# Editing a minibinder against CipC

The target is the fungal protein CipC.

Target sequence: MGWFSDDSEQADAYNQVTSSPHKAELSHELLAAAASYEAAKKYEDHVAENGQPDSHAKAKELIAAFSGAFIDRIVETKGLDFVDKERAKHQAKTQLDDVSAQDY

Starting binder sequence: QTIQERLADLADRDEAAALREIDRLLEEIERAMAEGGDDDGGDALAILRIKLMAFKQALTEYRRHHGNNQ

This is the structural model for those sequences.
Amino acid sequence: MGWFSDDSEQADAYNQVTSSPHKAELSHELLAAAASYEAAKKYEDHVAENGQPDSHAKAKELIAAFSGAFIDRIVETKGLDFVDKERAKHQAKTQLDDVSAQDY
Amino acid sequence: QTIQERLADLADRDEAAALREIDRLLEEIERAMAEGGDDDGGDALAILRIKLMAFKQALTEYRRHHGNNQ
């Protein structure tokens, strides 16, 4: 069984991020969930092709690399301009209210 | 050695400690972003925040599928 079910928040986030046009709003939370989903899939594909890594630390390094590469690819293709930095600051302090930050 | 590589090494010895360290780093990054810190690498901080958030989620699921060592 995969790490995330097909109806998980992470699977939904992955589908939203990968199908989004260049100008779509992408929150830090949505991007992180999408990246974690892809990292899990890439890790499972790696294991199917190459066998399990020699240690849990190596496995976790691969997971970090796969999630990071996804985020780098999204930044390159959609630009971080579509991510609201001011909203991220507010979310770090005051997430409980309705979103008052910009949506693209 | 990247921060993620150091965290992976810690997780090899104590996965729960690694997850707690990620939370601590996220708090530091979020505080730096909220203070409008001197780091005009705001894009870099945002990218790092997203990468750590993603890594934490994936580590949590990795632990669930590869045994619970807590």
């Amino acid at each position: 069984m995969g790490w995330f079910s097909d109806d998980s928040e992470q699977a939904d986030a992955y589908n939203q991020v990968t199908s989004s046009p260049h100008k779509a709003e992408l929150s830090h939370e949505l991007l992180a969930a999408a990246a974690s989903y892809e990292a899990a899939k890439k890790y499972e594909d790696h294991v199917a092709e190459n066998g399990q890594p020699d240690s849990h630390a190596k496995a976790k390094e691969l997971i970090a690399a796969f999630s990071g590469a996804f985020i780098d690819r999204i930044v390159e293709t959609k630009g971080l301009d579509f991510v609201d930095k001011e909203r991220a600051k507010h979310q770090a302090k005051t997430q409980l209210d309705d979103v008052s930050a910009q949506d693209y | 050695q990247t921060i993620q590589e150091r965290l992976a090494d810690l997780a090899d010895r104590d996965e729960a400690a690694a997850l707690r360290e990620i939370d601590r780093l996220l708090e530091e990054i979020e505080r730096a972003m909220a203070e409008g810190g001197d780091d005009d690498g705001g894009d870099a901080l945002a990218i790092l925040r997203i990468k750590l958030m993603a890594f934490k989620q994936a580590l949590t699921e990795y632990r669930r599928h590869h045994g619970n060592n807590q």

All structures here are computed models, and every effect on binding is an estimate that no experiment has tested.

## 1. A8V, D12N and I50A

The starting binder is the first reference for comparison. In its helix 1, A8 rests on target K60 and E61, and D12 on target A57. In helix 3, I50 nestles among target H28, L31, A32 and I71. Do A8V, D12N and I50A together make a better or a worse binder?

Neither; predicted binding stays comparable, and the edits are not kept. Binder V8 and N12 retain the old partners, while A50 reaches only target L31 and the binder shifts position. The contacts do not explain why shortening the isoleucine costs so little, though the edits could offset one another.

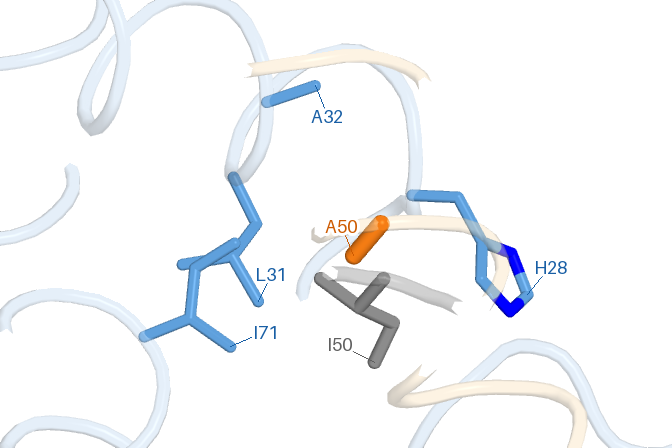
Binder edit I50A beside target H28, L31, A32 and I71, with the old side chain gray, the new one orange and target residues blue. Each close-up shows one of several predicted models, with close polar atoms joined by dashes; a bond that most other predictions lack is treated as absent in the text.

## 2. A58L

Binder A58, in helix 3, sits against target S36. Can A58L be made without losing binding?

Yes, binding is predicted to improve, and this variant becomes the reference. L58 keeps target S36 and also reaches W3, A39 and I63. Nearby, binder A54 loses its contact with target A35 and gains a backbone hydrogen bond with target S36. Leucine probably fills a largely nonpolar space that alanine is too short to occupy.

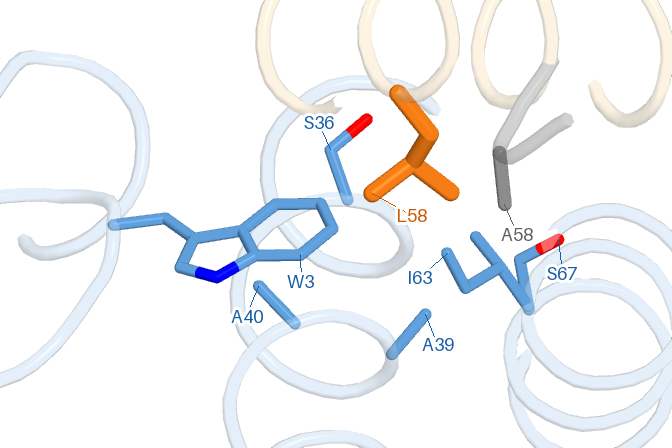
Binder edit A58L among target W3, S36, A39, A40 and I63.

## 3. D43R

Binder D43, early in helix 3, only grazes target D84. Would D43R hurt the binder's grip?

No, binding is expected to hold steady, and the reference stays. R43 lies against target F82, and the binder settles into a different position. Reversing the charge near an acidic residue might seem helpful, but the two aspartates are probably too loosely in contact to repel much.

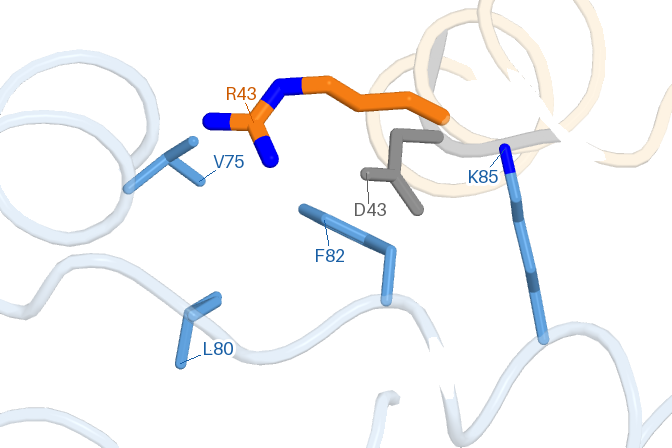
Binder edit D43R near target V75, L80, F82 and K85, with the old binder superimposed on the new pose.

## 4. D9N, A11Y and K51H

In binder helix 1, D9 lies near the like-charged target E61, and the A11 backbone hydrogen-bonds to target K60. In helix 3, K51 runs across target G68 and I71 and forms a salt bridge with D72. Is a variant with D9N, A11Y and K51H a weaker or stronger partner?

Weaker, the prediction suggests, so the edits are dropped. N9 skims target A57, Y11 leans on target K60, and H51 keeps the packing but replaces the salt bridge with a hydrogen bond. Binder A8 loses target E61, while binder L10, I29 and L45 meet target Y104, L96 and A92, respectively. A mostly neutral histidine may suit the aspartate less than lysine does, but no single edit can be blamed.

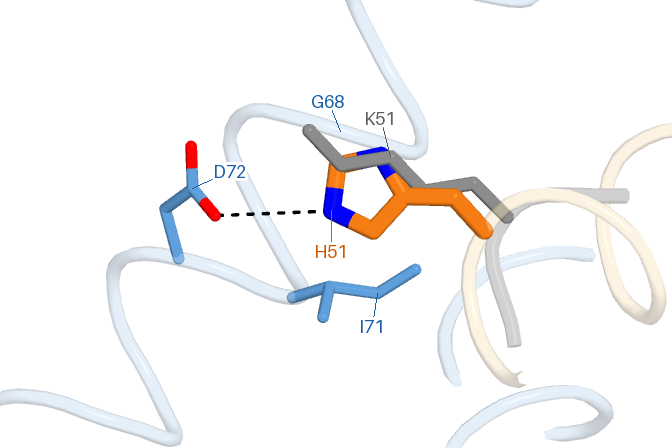
Binder edit K51H beside target G68, I71 and D72.

## 5. D40Q, Q57S and H65L

Along binder helix 3, D40 has no lasting partner, Q57 hydrogen-bonds to target Q10 and S36, and H65 rests on target W3. What do D40Q, Q57S and H65L do to the interaction?

Nothing notable; the modeled interaction holds, and the reference is unchanged. The short S57 only brushes target F4, Q10 and S36, while L65 keeps target W3 and Q40 meets target R87. Binder G41 and R64 gain backbone-mediated hydrogen bonds with target Q91 and W3, respectively, and binder A44 touches target A92. These gains may balance the lost glutamine bonds.

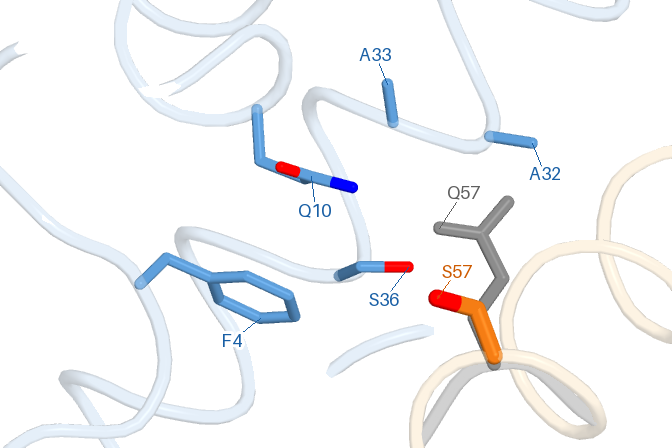
Binder edit Q57S near target F4, Q10 and S36.

## 6. A54E

Binder A54, midway along helix 3, lies against target A32 and shares a backbone hydrogen bond with target S36. Does A54E make a better or a worse binder?

A far worse one by prediction, and the edit is discarded. The variant cannot be placed reliably on the target, so its contacts are unknown. The helices probably approach too closely here for glutamate, which brings both bulk and a charge that is costly to bury.

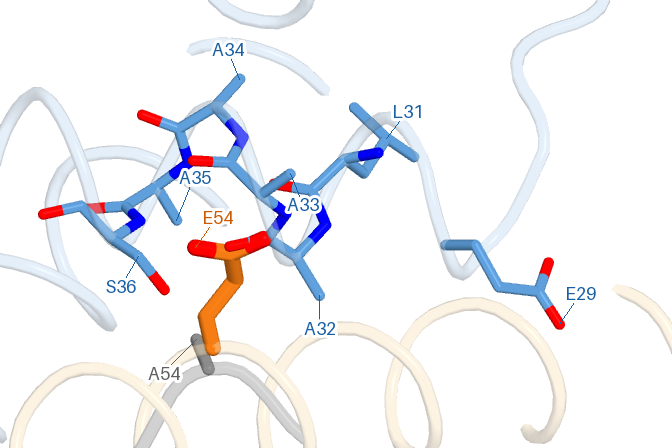
Binder edit A54E superimposed on the earlier design's pose, near target E29, A32, A35 and S36.

## 7. F55L

Binder F55, in helix 3, covers target A64. Can F55L be made without losing binding?

Yes, predicted binding holds steady, though the edit is not adopted. L55 still covers target A64, while binder Q4 loses it. Binder D9 now touches target E61, and binder D12 gains a hydrogen bond to the target A57 backbone and a salt bridge with target K60. This small nonpolar patch apparently does not require an aromatic ring.

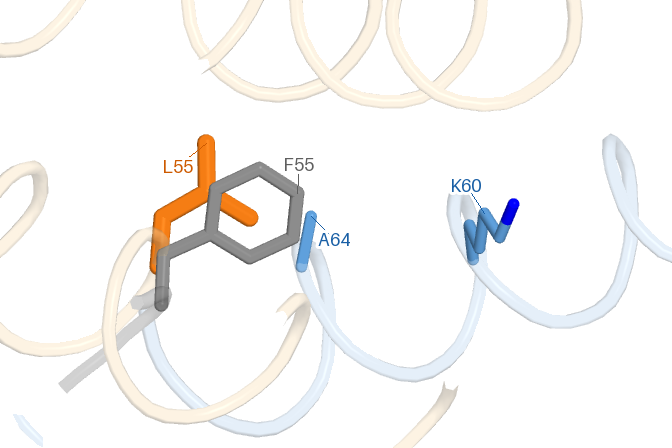
Binder edit F55L beside target K60 and A64.

## 8. G41D

Binder G41, near the start of helix 3, makes no consistent contact with the target. Would G41D hurt the binder's grip?

No, the computed grip is about the same, and the reference stands. D41 also finds no partner, although binder F55 gains a contact with target K60. The added charge is probably too far from the target to matter.

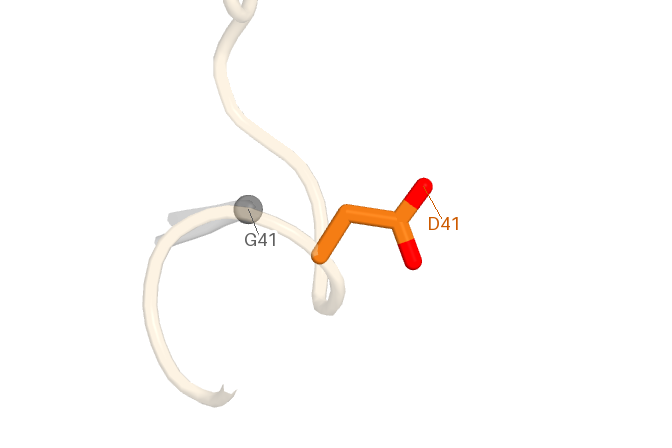
Binder edit G41D, with the old binder superimposed on the new pose and no target residue close enough to draw.

## 9. A8V, G42A and D43R

Binder A8, in helix 1, touches target K60 and E61. In helix 3, G42 has no regular partner and D43 grazes target D84. Is a variant with A8V, G42A and D43R a weaker or stronger partner?

Stronger, the prediction suggests, and it becomes the reference, with A58L still in place. V8 adds target A57 to its contacts, A42 stays clear of the target, and R43 lightly brushes target V75 and L80. The binder shifts, and its D9 no longer sits close to target E61.

Fuller packing, less repulsion and alanine's greater preference for a helix could all contribute. No edit earns the credit alone: D43R by itself changes little, A8V also belongs to the neutral variant 1, and G42A is not isolated.

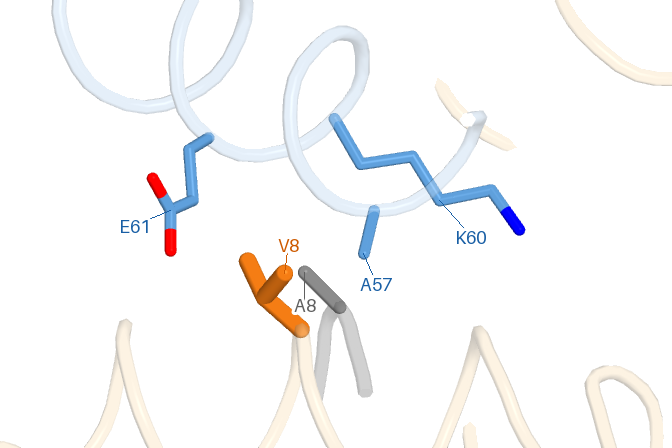
Binder edit A8V beside target A57, K60 and E61.

## 10. Q57E

Binder Q57, in helix 3, now hydrogen-bonds to target Q10 and rests on target S36. What does Q57E do to the interaction?

Nothing notable in the prediction, so the reference keeps glutamine. E57 lies against target F4, Q10 and S36 and hydrogen-bonds to Q10 and S36. Glutamate has nearly the same shape and also accepts hydrogen bonds, but the cost of partly burying its charge may cancel the added contacts.

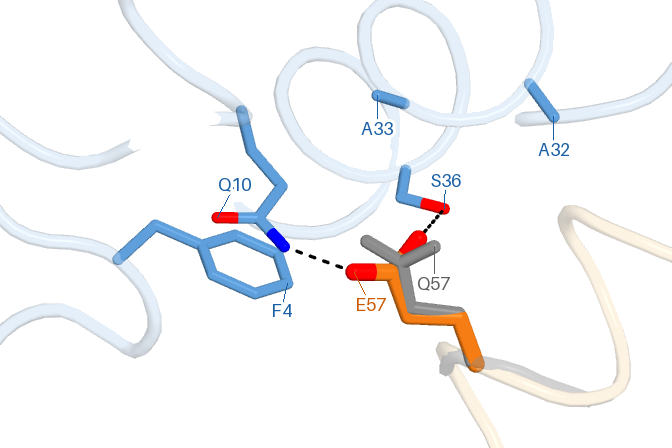
Binder edit Q57E near target F4, Q10 and S36.

## 11. D39E

Binder D39, at the beginning of helix 3, has no stable partner on the target. Does D39E make a better or a worse binder?

Neither; computed binding is comparable, and the edit is left out. E39 likewise stays off the target. Lengthening a side chain here while keeping its charge presumably leaves the interface undisturbed.

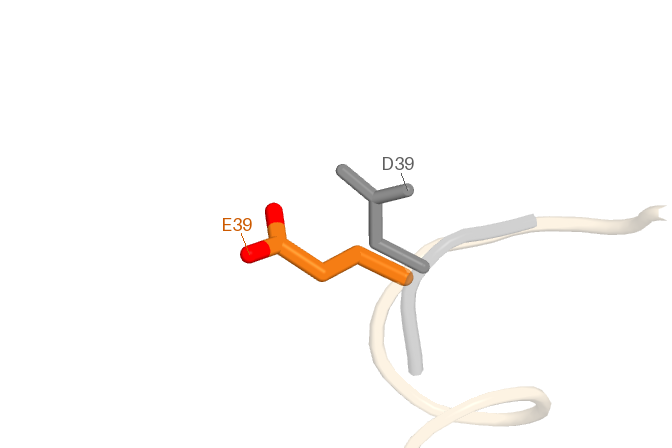
Binder edit D39E, with no target residue near enough to show.

## 12. A11L, K51L and Q57E

The backbone of binder A11, in helix 1, hydrogen-bonds to target K60. In helix 3, K51 crosses target G68 and I71 to pair with D72, and Q57 engages target Q10 and S36. Can A11L, K51L and Q57E be made without losing binding?

No, predicted binding drops sharply, and the edits are rejected. The model finds no dependable arrangement for the complex, leaving no new contacts to read. Q57E alone is tolerated, so suspicion falls on the leucines. L51 cannot form a salt bridge and L11 may crowd target K60, but their effects cannot be separated.

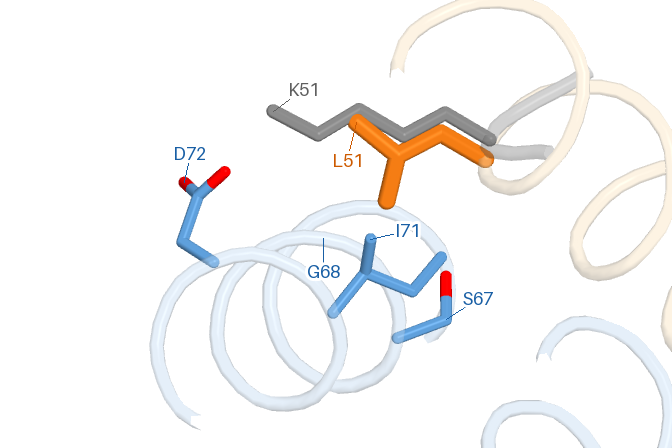
Binder edit K51L superimposed on the earlier design's pose, near target S67, G68, I71 and D72.

## 13. G37D

Binder G37 lies in the loop before helix 3, without a persistent target contact. Would G37D hurt the binder's grip?

No, binding is expected to stay level, and the reference remains. D37 gains no partner either. The loop can apparently accept a charge and do without glycine's flexibility at this position.

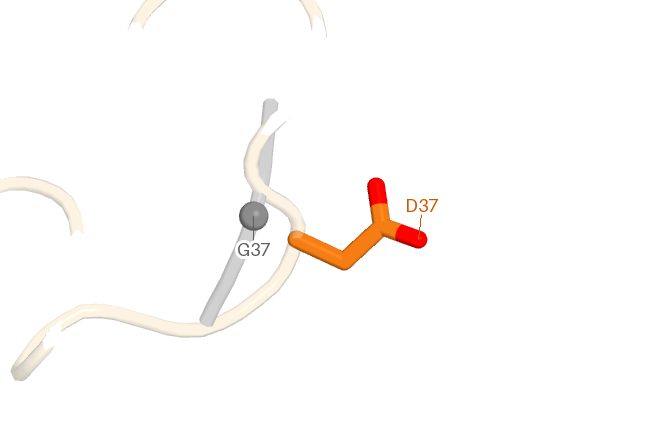
Binder edit G37D, with the old binder overlaid on the new pose and no target residue within drawing distance.

## 14. R49K

Binder R49, in helix 3, hydrogen-bonds to target H28 and forms a salt bridge with target E29. Is the R49K variant a weaker or stronger partner?

Apparently neither, going by the prediction, so arginine stays. K49 rests on target H28 and keeps that hydrogen bond, but loses the salt bridge. The bridge may contribute little, or the added packing may make up for it.

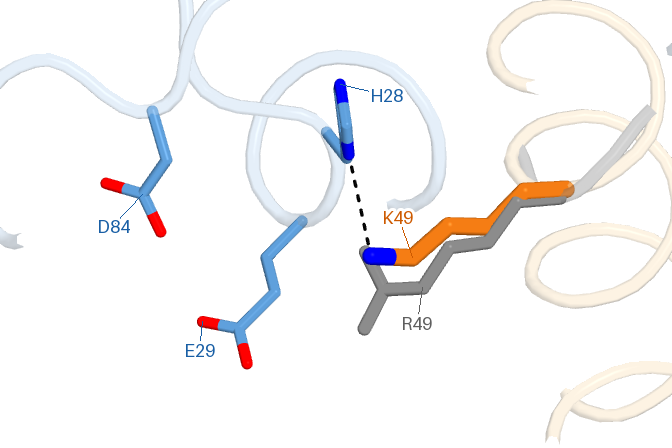
Binder edit R49K near target H28, E29 and D84.

## 15. E61V

Binder E61, late in helix 3, lies against target W3 and F4. What does E61V do to the interaction?

Very little; the modeled interaction holds, and the edit is not carried forward. V61 touches the same aromatic residues. They probably need only a modest hydrocarbon surface, which either valine or the stem of glutamate can supply.

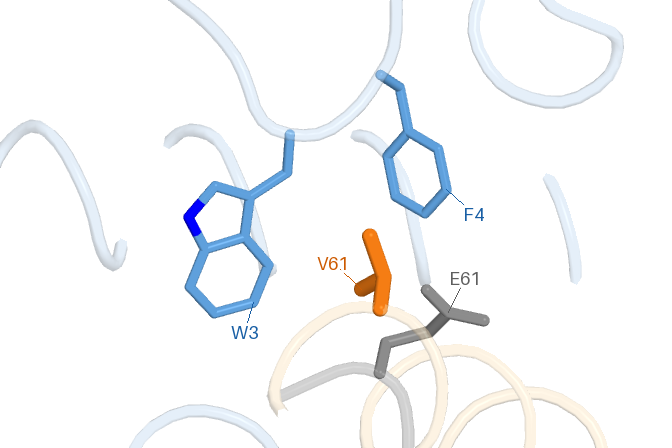
Binder edit E61V beside target W3 and F4.

## 16. K51Q

Binder K51, in helix 3, stretches over target G68 and I71 and ends in a salt bridge with target D72. Does K51Q make a better or a worse binder?

A worse one, as computed, and the reference keeps lysine. Q51 retains target I71 but loses both G68 and the bridge to D72. This isolated edit suggests that the site favors a long nonpolar stem with a positive tip. The setbacks in the variants containing K51H and K51L fit that reading.

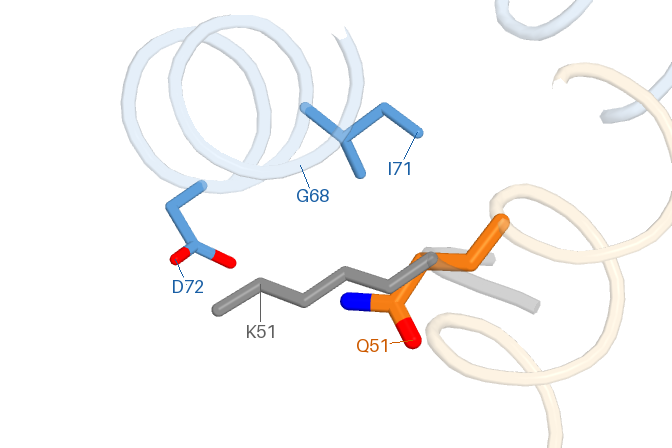
Binder edit K51Q beside target G68, I71 and D72.

## 17. Q57F, T60I and E61F

In binder helix 3, Q57 hydrogen-bonds to target Q10 and touches S36, T60 has no lasting contact, and E61 rests on target W3 and F4. Can Q57F, T60I and E61F be made without losing binding?

No, binding is predicted to drop, and the edits are set aside. F57 lies on target A32 and A33 without the hydrogen bond, I60 finds no partner, and F61 adds target Q10 to W3 and F4. The lost bond alone is a doubtful explanation, since variant 5 gets by with serine at binder position 57. Bulky rings may fit poorly around the polar target Q10, though none of these edits is tested separately.

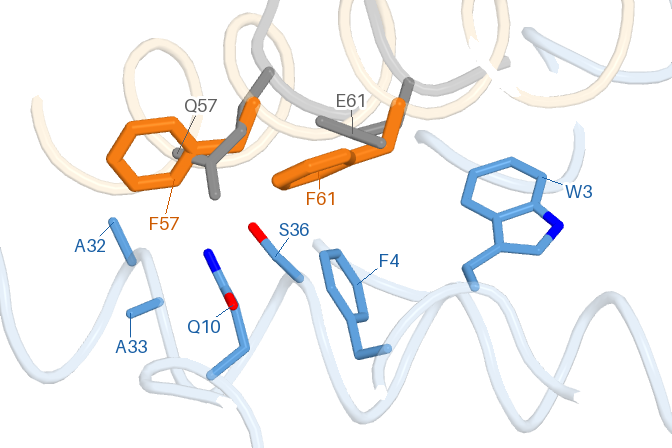
Binder edits Q57F and E61F among target W3, F4, Q10, A32, A33 and S36.

## 18. M33I, I50M and H65R

Binder M33, in helix 2, skims target H28, D84 and R87. In helix 3, I50 sits among target H28, L31, A32, I71 and F82, and H65 leans on target W3. Would M33I, I50M and H65R hurt the binder's grip?

No, predicted binding holds steady, and the reference is retained. I33 brushes target H28 and R87, M50 keeps every partner except target A32, and R65 still meets target W3. Flexible, nonpolar methionine seems an adequate substitute for isoleucine, and arginine, like histidine, can lie along a tryptophan ring.

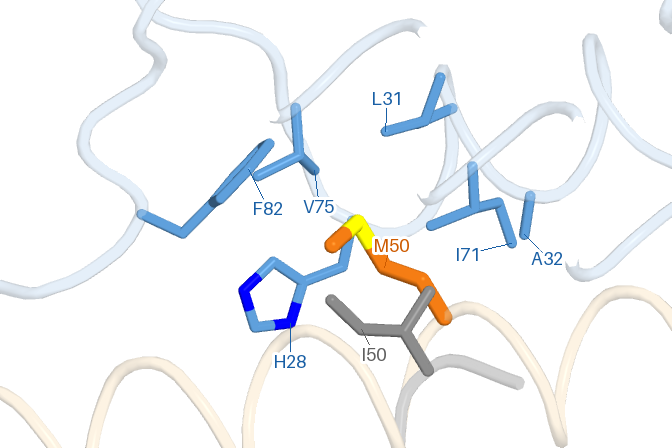
Binder edit I50M among target H28, L31, A32, I71, V75 and F82.

## The resulting design

The best design overall is variant 9, which carries A8V, G42A, D43R and A58L. It is predicted to bind far better than the starting binder, and its interface is modeled with confidence.

Final binder sequence: QTIQERLVDLADRDEAAALREIDRLLEEIERAMAEGGDDDGARALAILRIKLMAFKQLLTEYRRHHGNNQ

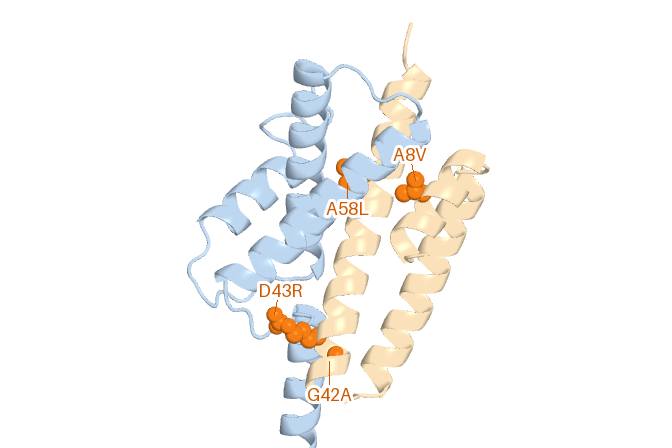
The whole final complex, with the target pale blue, the binder pale orange and the side chains that differ from the start as orange spheres.

## What CipC wants from a binder

The predictions favor an interface carried by binder helix 3, with the clearest preferences at positions 51, 54 and 58. They favor lysine at 51 to span target G68 and I71 and pair with D72, a small alanine at 54 against target A32, and leucine at 58 to reach target W3, A39 and I63. Binder M53, L59 and Y62 also line the interface, but their preferences are untested. Helix 1 adds support around target A57, K60 and E61, where binder V8 is favored in combination with A42 and R43.

Other binder positions look more permissive. Nonpolar side chains of different sizes serve at 50 and 55, polar ones at 57, and arginine or lysine at 49. Positions 61 and 65 accept varied side chains that stay against target W3, while acidic edits at 37, 39 and 41, away from the target, bring no predicted gain.

The predictions argue against removing the positive charge at binder position 51 or placing a large charged residue at 54 and, less certainly, against putting aromatic rings at both 57 and 61.